User: A tryptophan just past a short loop marks this site on a bacterial DUF3307 domain-containing protein.

Target: MHWIYAHFIGDYIIQNDWMANNKKSSPWPAMVHALVYLIPFLFCPLTWWQILFIGLQHYIQDRSSFVHQFLLLKGSAKFASAPYAPWSLILTDNIFHILWIALVASSTGY

Starting nanobody: DVQLQASGGGSVQAGGSLRLSCVASQNIDDFYHLGWYRQVPGSQRERVALITLGLIEYAGSVEGRFTISRDNAKNSIYLQMNNLKPEDSAVYYCRAIGRGDYWGQGTQVTVSS

Predicted complex (target, then binder):
């Protein structure tokens, strides 16, 4: 399975409202989400170190306000606000996860 | 460093059988992902059969004809190939993934019509 499919399965198919709404306020929902997010990645040709780095970055980003702060710092405050929010934040969040996975997986030939 | 030694390839006529073996230099329990891939010259390597955390998956083209297995005591994985077809002709590679990602050297399988 290509890792791009694993990302979307983990973030959209497996994630529920409890994980999505509580991961910034409590480490337990964020950790549960990060662990179940990794399940589809077991079917990708990745080392367990690569899977660990994917999960760790996903946890750290989901626990943080990094995505919102990034948009503010680069001068995209309108894009980070209504009516574009929350989908603007969701899109930017996905792009950072995808870029990190692409970097981590770059040594994998298949 | 992990070494994977693939063997058991050869020439057979269509309808024949071969058994491929892959011996690892360390305990195969250290790997969560074990499998066989094949490559025809000019094409990408394709998945043939995988064991992931005990779950077995086959490519649709080989399901029902090929059987992957493991023997932890011999640090080996096997591919039993029955009812071979000319389109099964390829170089077959074993792969083990755990802390690292390791490939065997490959073994040629040639099926004559």

How do they meet?

Model: All structures and outcomes here come from computation, not experiment. Numbering runs sequentially along each chain. That target tryptophan, Trp48, shares a backbone hydrogen bond with nanobody Gly98 in CDR3. CDR1 and CDR2 cover target Leu42 and Phe43, while the framework meets target Tyr110.

User: What does aspartate in place of nanobody Thr52 do?

Model: It is predicted to be severely damaging. This CDR2 threonine rests against target Phe43, and the mutant has no reliable pose. Charge probably suits this greasy patch poorly.

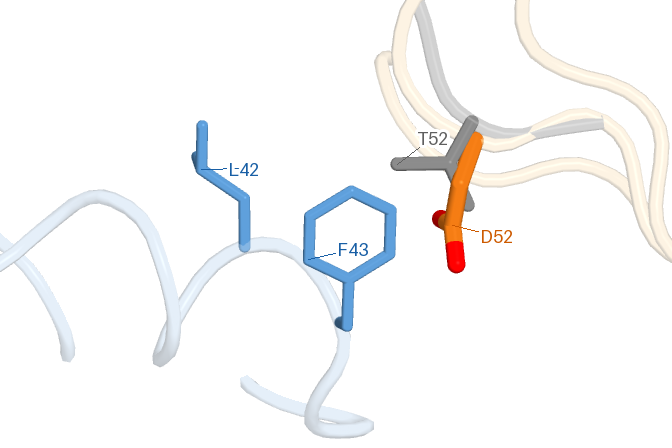
Aspartate replacing Thr52, overlaid on the earlier pose near target Leu42 and Phe43, with the old side chain gray, the new orange and target residues blue. The close-ups each come from a single predicted structure, whose polar contacts are dashed; only those that persist from model to model count as bonds in the text.

User: And asparagine in place of Tyr32, with tryptophan in place of Arg99?

Model: This candidate ranks higher and becomes the best design so far. In CDR1, Asn32 keeps the hydrogen bond to target Leu46's backbone and packs against Trp48 instead of Leu42. In CDR3, Trp99 spans target Trp48 and Trp49, where arginine met only Trp49. Aromatic packing plausibly helps, though neither mutation is isolated.

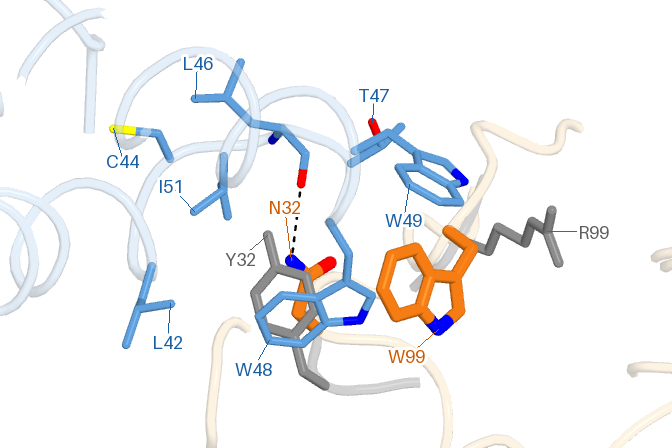
Asparagine replacing Tyr32 and tryptophan replacing Arg99, near target Leu46, Trp48 and Trp49.

User: What about valine in place of Leu53, methionine in place of Glu57 and serine in place of Asp101?

Model: The candidate ranks lower. Val53 keeps target Leu42 but loses Phe43, Ser101 only grazes target Thr108 where aspartate packed, and position 57 contributes little contact either way. Shorter side chains may leave gaps.

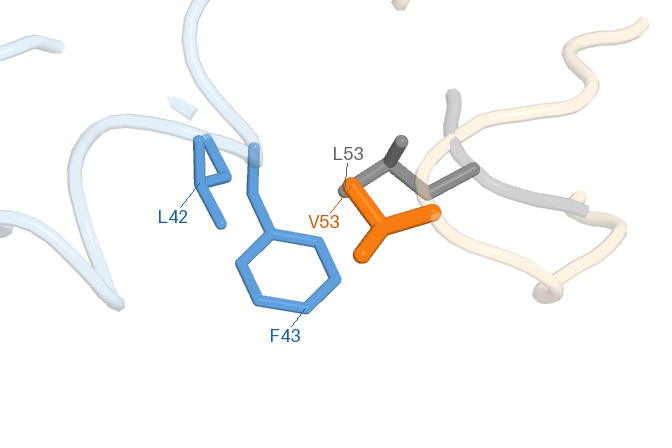
Valine replacing Leu53, beside target Leu42 and Phe43.

User: Methionine in place of Asn32?

Model: That is predicted to be advantageous and carries forward. The bond to target Leu46 gives way to packing against Thr47, Trp48 and Ile51, which apparently more than compensates.

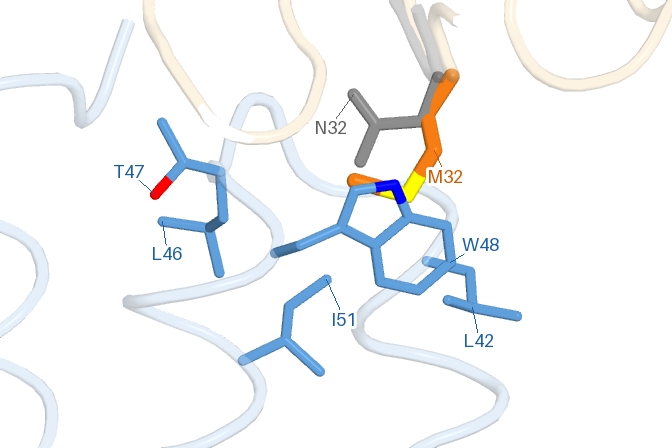
Methionine replacing Asn32, near target Leu46, Thr47, Trp48 and Ile51.

User: How about tyrosine in place of Leu53, serine in place of Trp99 and lysine in place of Gly100?

Model: Together they rank far lower. Positions 53 and 100 keep their contacts, but Ser99 meets target Trp48 without reaching Trp49. Lost aromatic cover is a plausible cause.

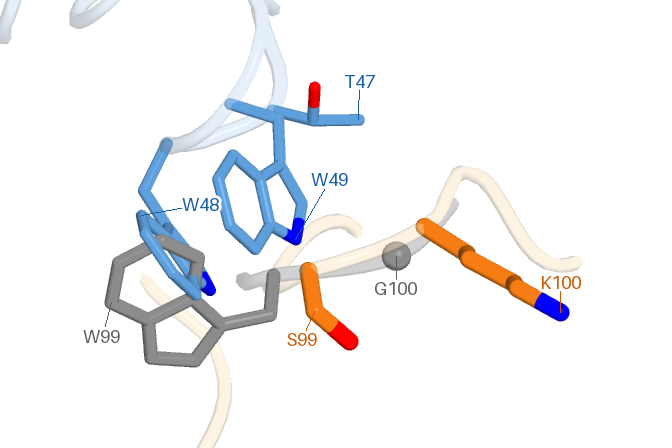
Serine replacing Trp99 and lysine replacing Gly100, near target Thr47, Trp48 and Trp49.

User: Phenylalanine in place of His33?

Model: It is predicted to be very damaging. This CDR1 histidine hydrogen-bonds to the target backbone at Leu42 and Cys44 and lies against Phe43 and Pro45. Phenylalanine cannot supply those bonds, perhaps explaining why no convincing pose emerges.

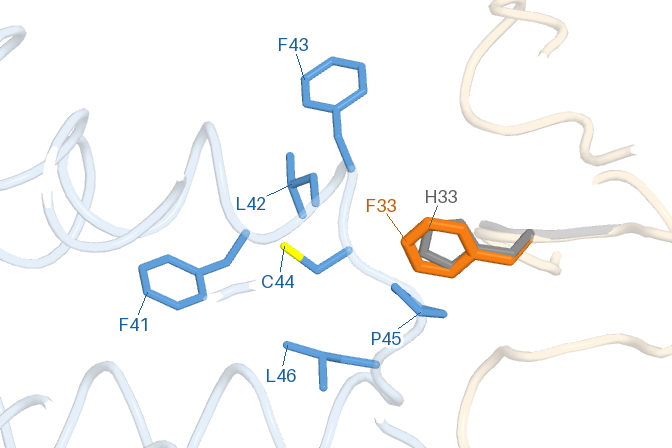
Phenylalanine replacing His33, overlaid on the earlier pose near target Leu42, Cys44 and Pro45.

User: Tyrosine in place of His33, with isoleucine in place of Leu53?

Model: This ranks far lower too. Ile53 still meets target Leu42. Tyr33 rests on target Cys44 and Pro45 without histidine's hydrogen bonds, again suggesting that this backbone needs a donor.

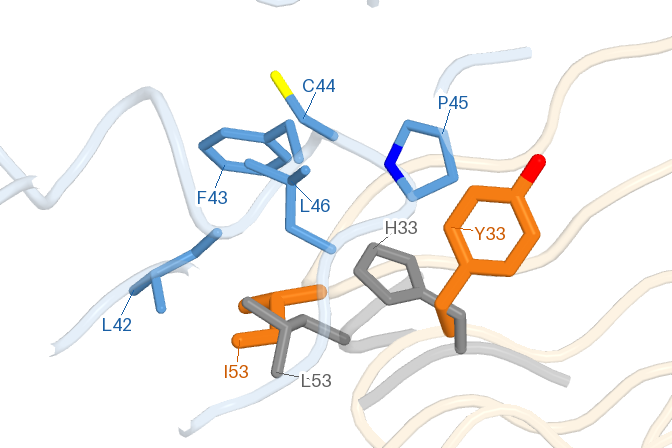
Tyrosine replacing His33 and isoleucine replacing Leu53, near target Leu42, Cys44 and Pro45.

User: What of glutamate in place of Asp30, arginine in place of Met32 and phenylalanine in place of His33?

Model: The candidate ranks higher, and all three mutations enter the best design so far. Arg32 keeps target Trp48, trades Thr47 and Ile51 for Leu42, and hydrogen-bonds to the backbone of Leu42, Cys44 and Leu46. Phe33 lies on target Cys44 and Pro45. Position 30 still lacks a stable partner, and nanobody Ile97 loses target Leu46. Arginine seems to take over histidine's bonding, which could explain why phenylalanine now fits.

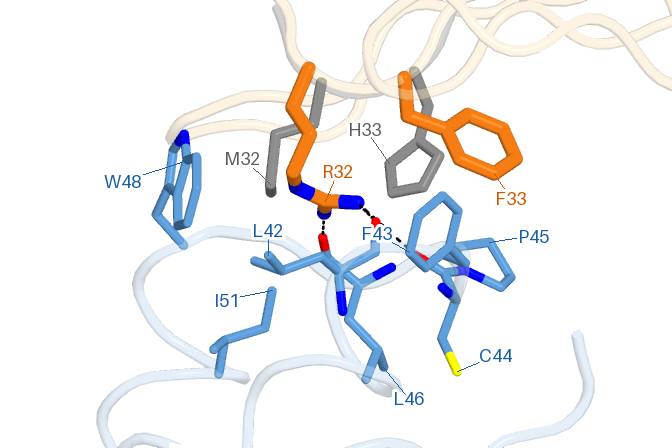
Arginine replacing Met32 and phenylalanine replacing His33, near target Leu42, Cys44, Pro45 and Leu46.

User: Proline in place of Leu53, serine in place of Ile97 and alanine in place of Gly100?

Model: These are predicted to be strongly damaging. Pro53 loses target Leu42, Ser97 gives up packing on target Pro45 and Thr47, and Ala100 remains peripheral. Despite new contacts elsewhere, nanobody Thr52 and Leu55 leave target Phe43, suggesting a disturbed CDR2.

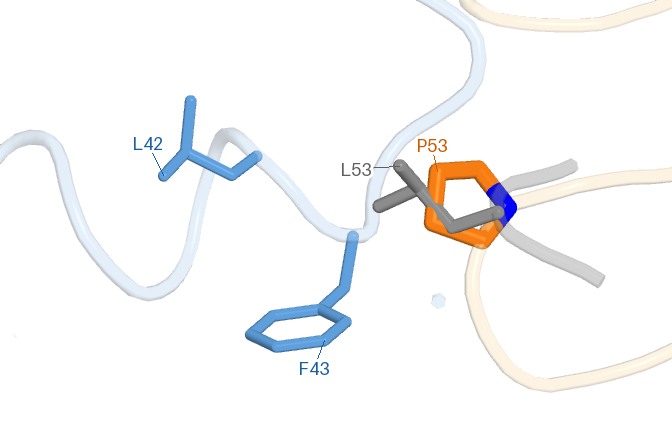
Proline replacing Leu53 near target Leu42 and Phe43, with the old binder overlaid on the new pose.

User: Tyrosine in place of Leu53, methionine in place of Gly98 and isoleucine in place of Trp99?

Model: This candidate ranks far lower, with no dependable pose. The old residues engage target Leu42, Phe43, Trp48 and Trp49. Crowding at 98 or losing the ring at 99 might contribute, but the effects cannot be separated.

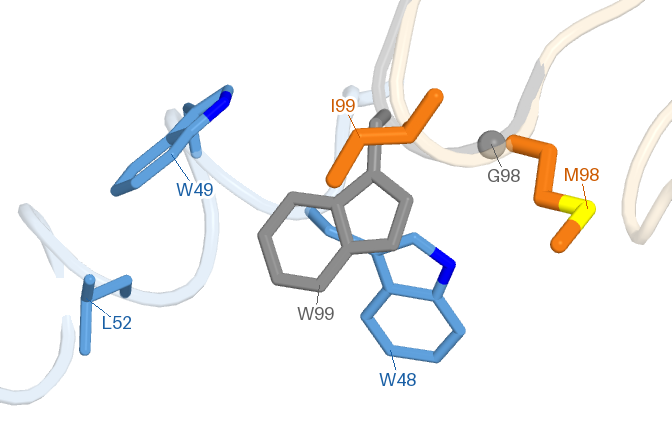
Isoleucine replacing Trp99 and methionine replacing Gly98, near target Trp48, Trp49 and Leu52.

User: And tyrosine in place of Phe33, isoleucine in place of Leu55 and tyrosine in place of Arg95?

Model: They rank lower. Positions 33 and 55 keep their partners, while position 95 loses only glancing contact with target Pro45 and Gly109. The contacts offer no clear explanation.

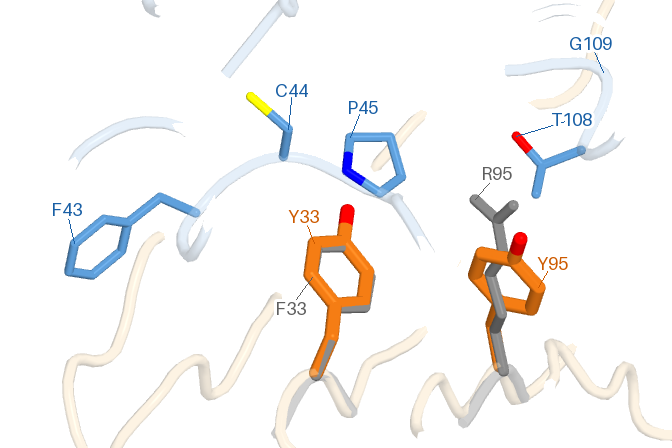
Tyrosines replacing Phe33 and Arg95, near target Cys44, Pro45 and Thr108.

User: Lysine in place of Arg32, leucine in place of Ile97 and arginine in place of Gly98?

Model: The combination is predicted to be highly damaging. Yet Lys32 and Arg98 preserve the bonds to the target backbone and add packing. Leu97 trades target Thr47 for Leu46, and nanobody Phe33 loses target Cys44. These shifts hardly explain the drop; replacing flexible glycine may strain CDR3.

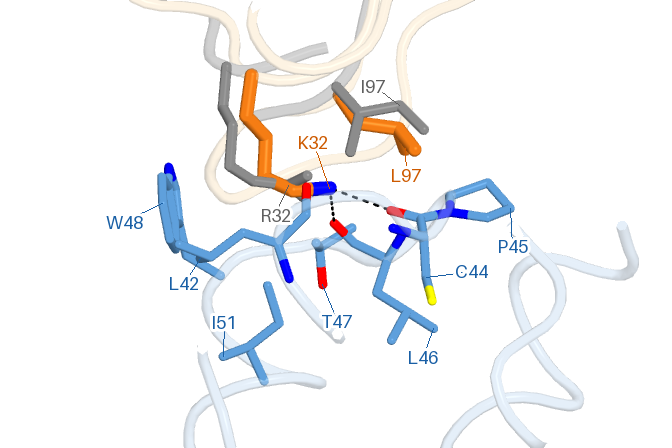
Lysine replacing Arg32 and leucine replacing Ile97, near target Leu42, Cys44, Leu46 and Thr47.

User: What about tyrosine in place of Leu53, methionine in place of Arg95 and asparagine in place of Asp101?

Model: That ranks lower. Tyr53 keeps target Leu42, but it and nanobody Thr52 lose target Phe43, which nanobody Phe33 picks up. Met95 loses arginine's faint contacts, while Asn101 settles against target Thr108. Poorer CDR2 packing may outweigh the gains.

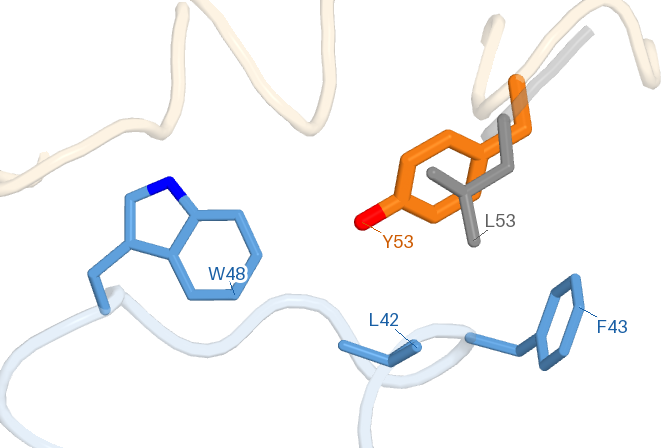
Tyrosine replacing Leu53, near target Leu42, Phe43 and Trp48.

User: Tyrosine in place of Arg95, with serine in place of Gly98?

Model: The pair ranks much lower. Tyr95 gains packing and a backbone hydrogen bond at target Gly109, and Ser98 retains the bond to target Trp48, so contacts leave the result unexplained. CDR3 may need glycine's flexibility.

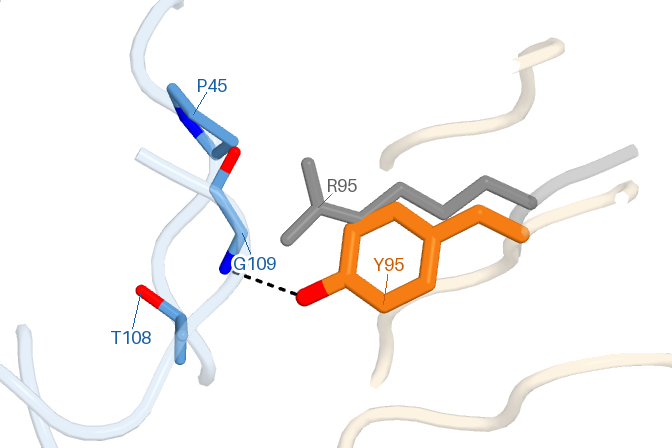
Tyrosine replacing Arg95, near target Pro45, Thr108 and Gly109.

User: Histidine in place of Phe33, glutamate in place of Leu53 and leucine in place of Ile97?

Model: These are predicted to be damaging, despite added contacts elsewhere. His33 keeps target Pro45 but loses Cys44, without recovering its earlier bonds. Leu97 swaps target Thr47 for Leu46. Glu53 still meets target Leu42 and Phe43, where charge is probably costly.

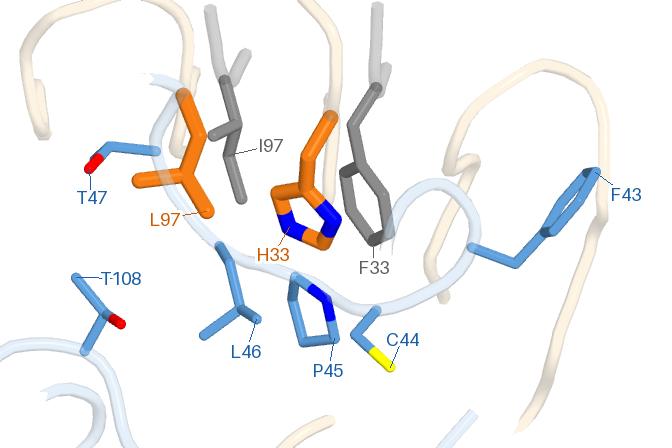
Leucine replacing Ile97 and histidine replacing Phe33, near target Cys44, Pro45, Leu46 and Thr47.

User: Tyrosine in place of Arg32, with arginine in place of Trp99?

Model: Restoring these starting residues ranks far lower. Tyr32 bonds to the target backbone at Leu46 but not at Leu42 or Cys44, and Arg99 loses target Trp49. With phenylalanine at 33, the neighboring side chain presumably cannot replace the missing bonds.

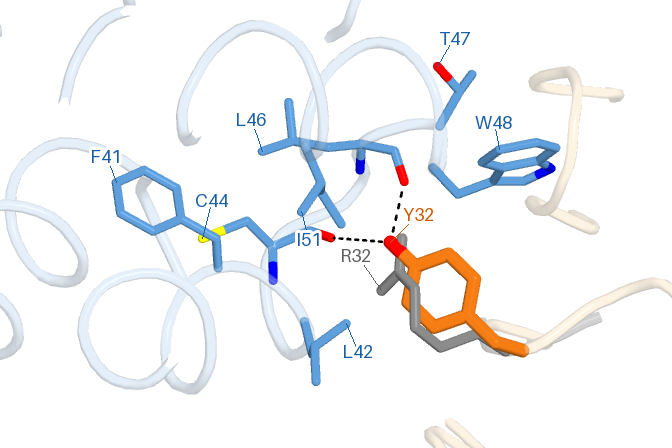
Tyrosine replacing Arg32, near target Leu42, Cys44, Leu46 and Ile51.

User: Which design comes out best, and what does this target want?

Model: The best carries Glu30, Arg32, Phe33 and Trp99. It ranks far higher than the start, with moderate confidence in its predicted interface.

Final nanobody: DVQLQASGGGSVQAGGSLRLSCVASQNIDEFRFLGWYRQVPGSQRERVALITLGLIEYAGSVEGRFTISRDNAKNSIYLQMNNLKPEDSAVYYCRAIGWGDYWGQGTQVTVSS

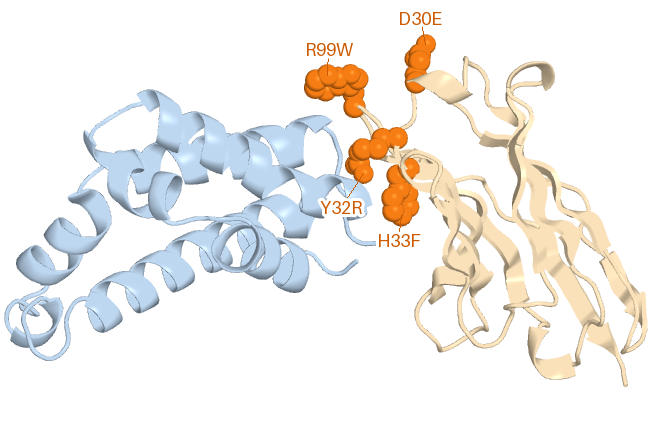
The final complex, target pale blue and binder pale orange, with side chains that differ from the start as orange spheres.

The predictions favor hydrogen-bond donors for the target backbone at Leu42, Cys44 and Leu46, surrounded by hydrophobic packing. Nanobody Arg32 supplies the donors, while Phe33 and Ile97 cover the target loop around Pro45. Uncharged Thr52, Leu53 and Leu55 suit the target's Leu42 and Phe43 patch. Small Gly98 and large, aromatic Trp99 fit its tryptophan pair, and framework Arg45 and Trp103 rest against its Tyr110.

They disfavor aspartate at 52 and removing histidine's bonds at 33 without another donor. Candidates that alter Leu53, Arg95, Ile97, Gly98 or Trp99 all rank lower, although those mutations always come with others, leaving their individual costs uncertain.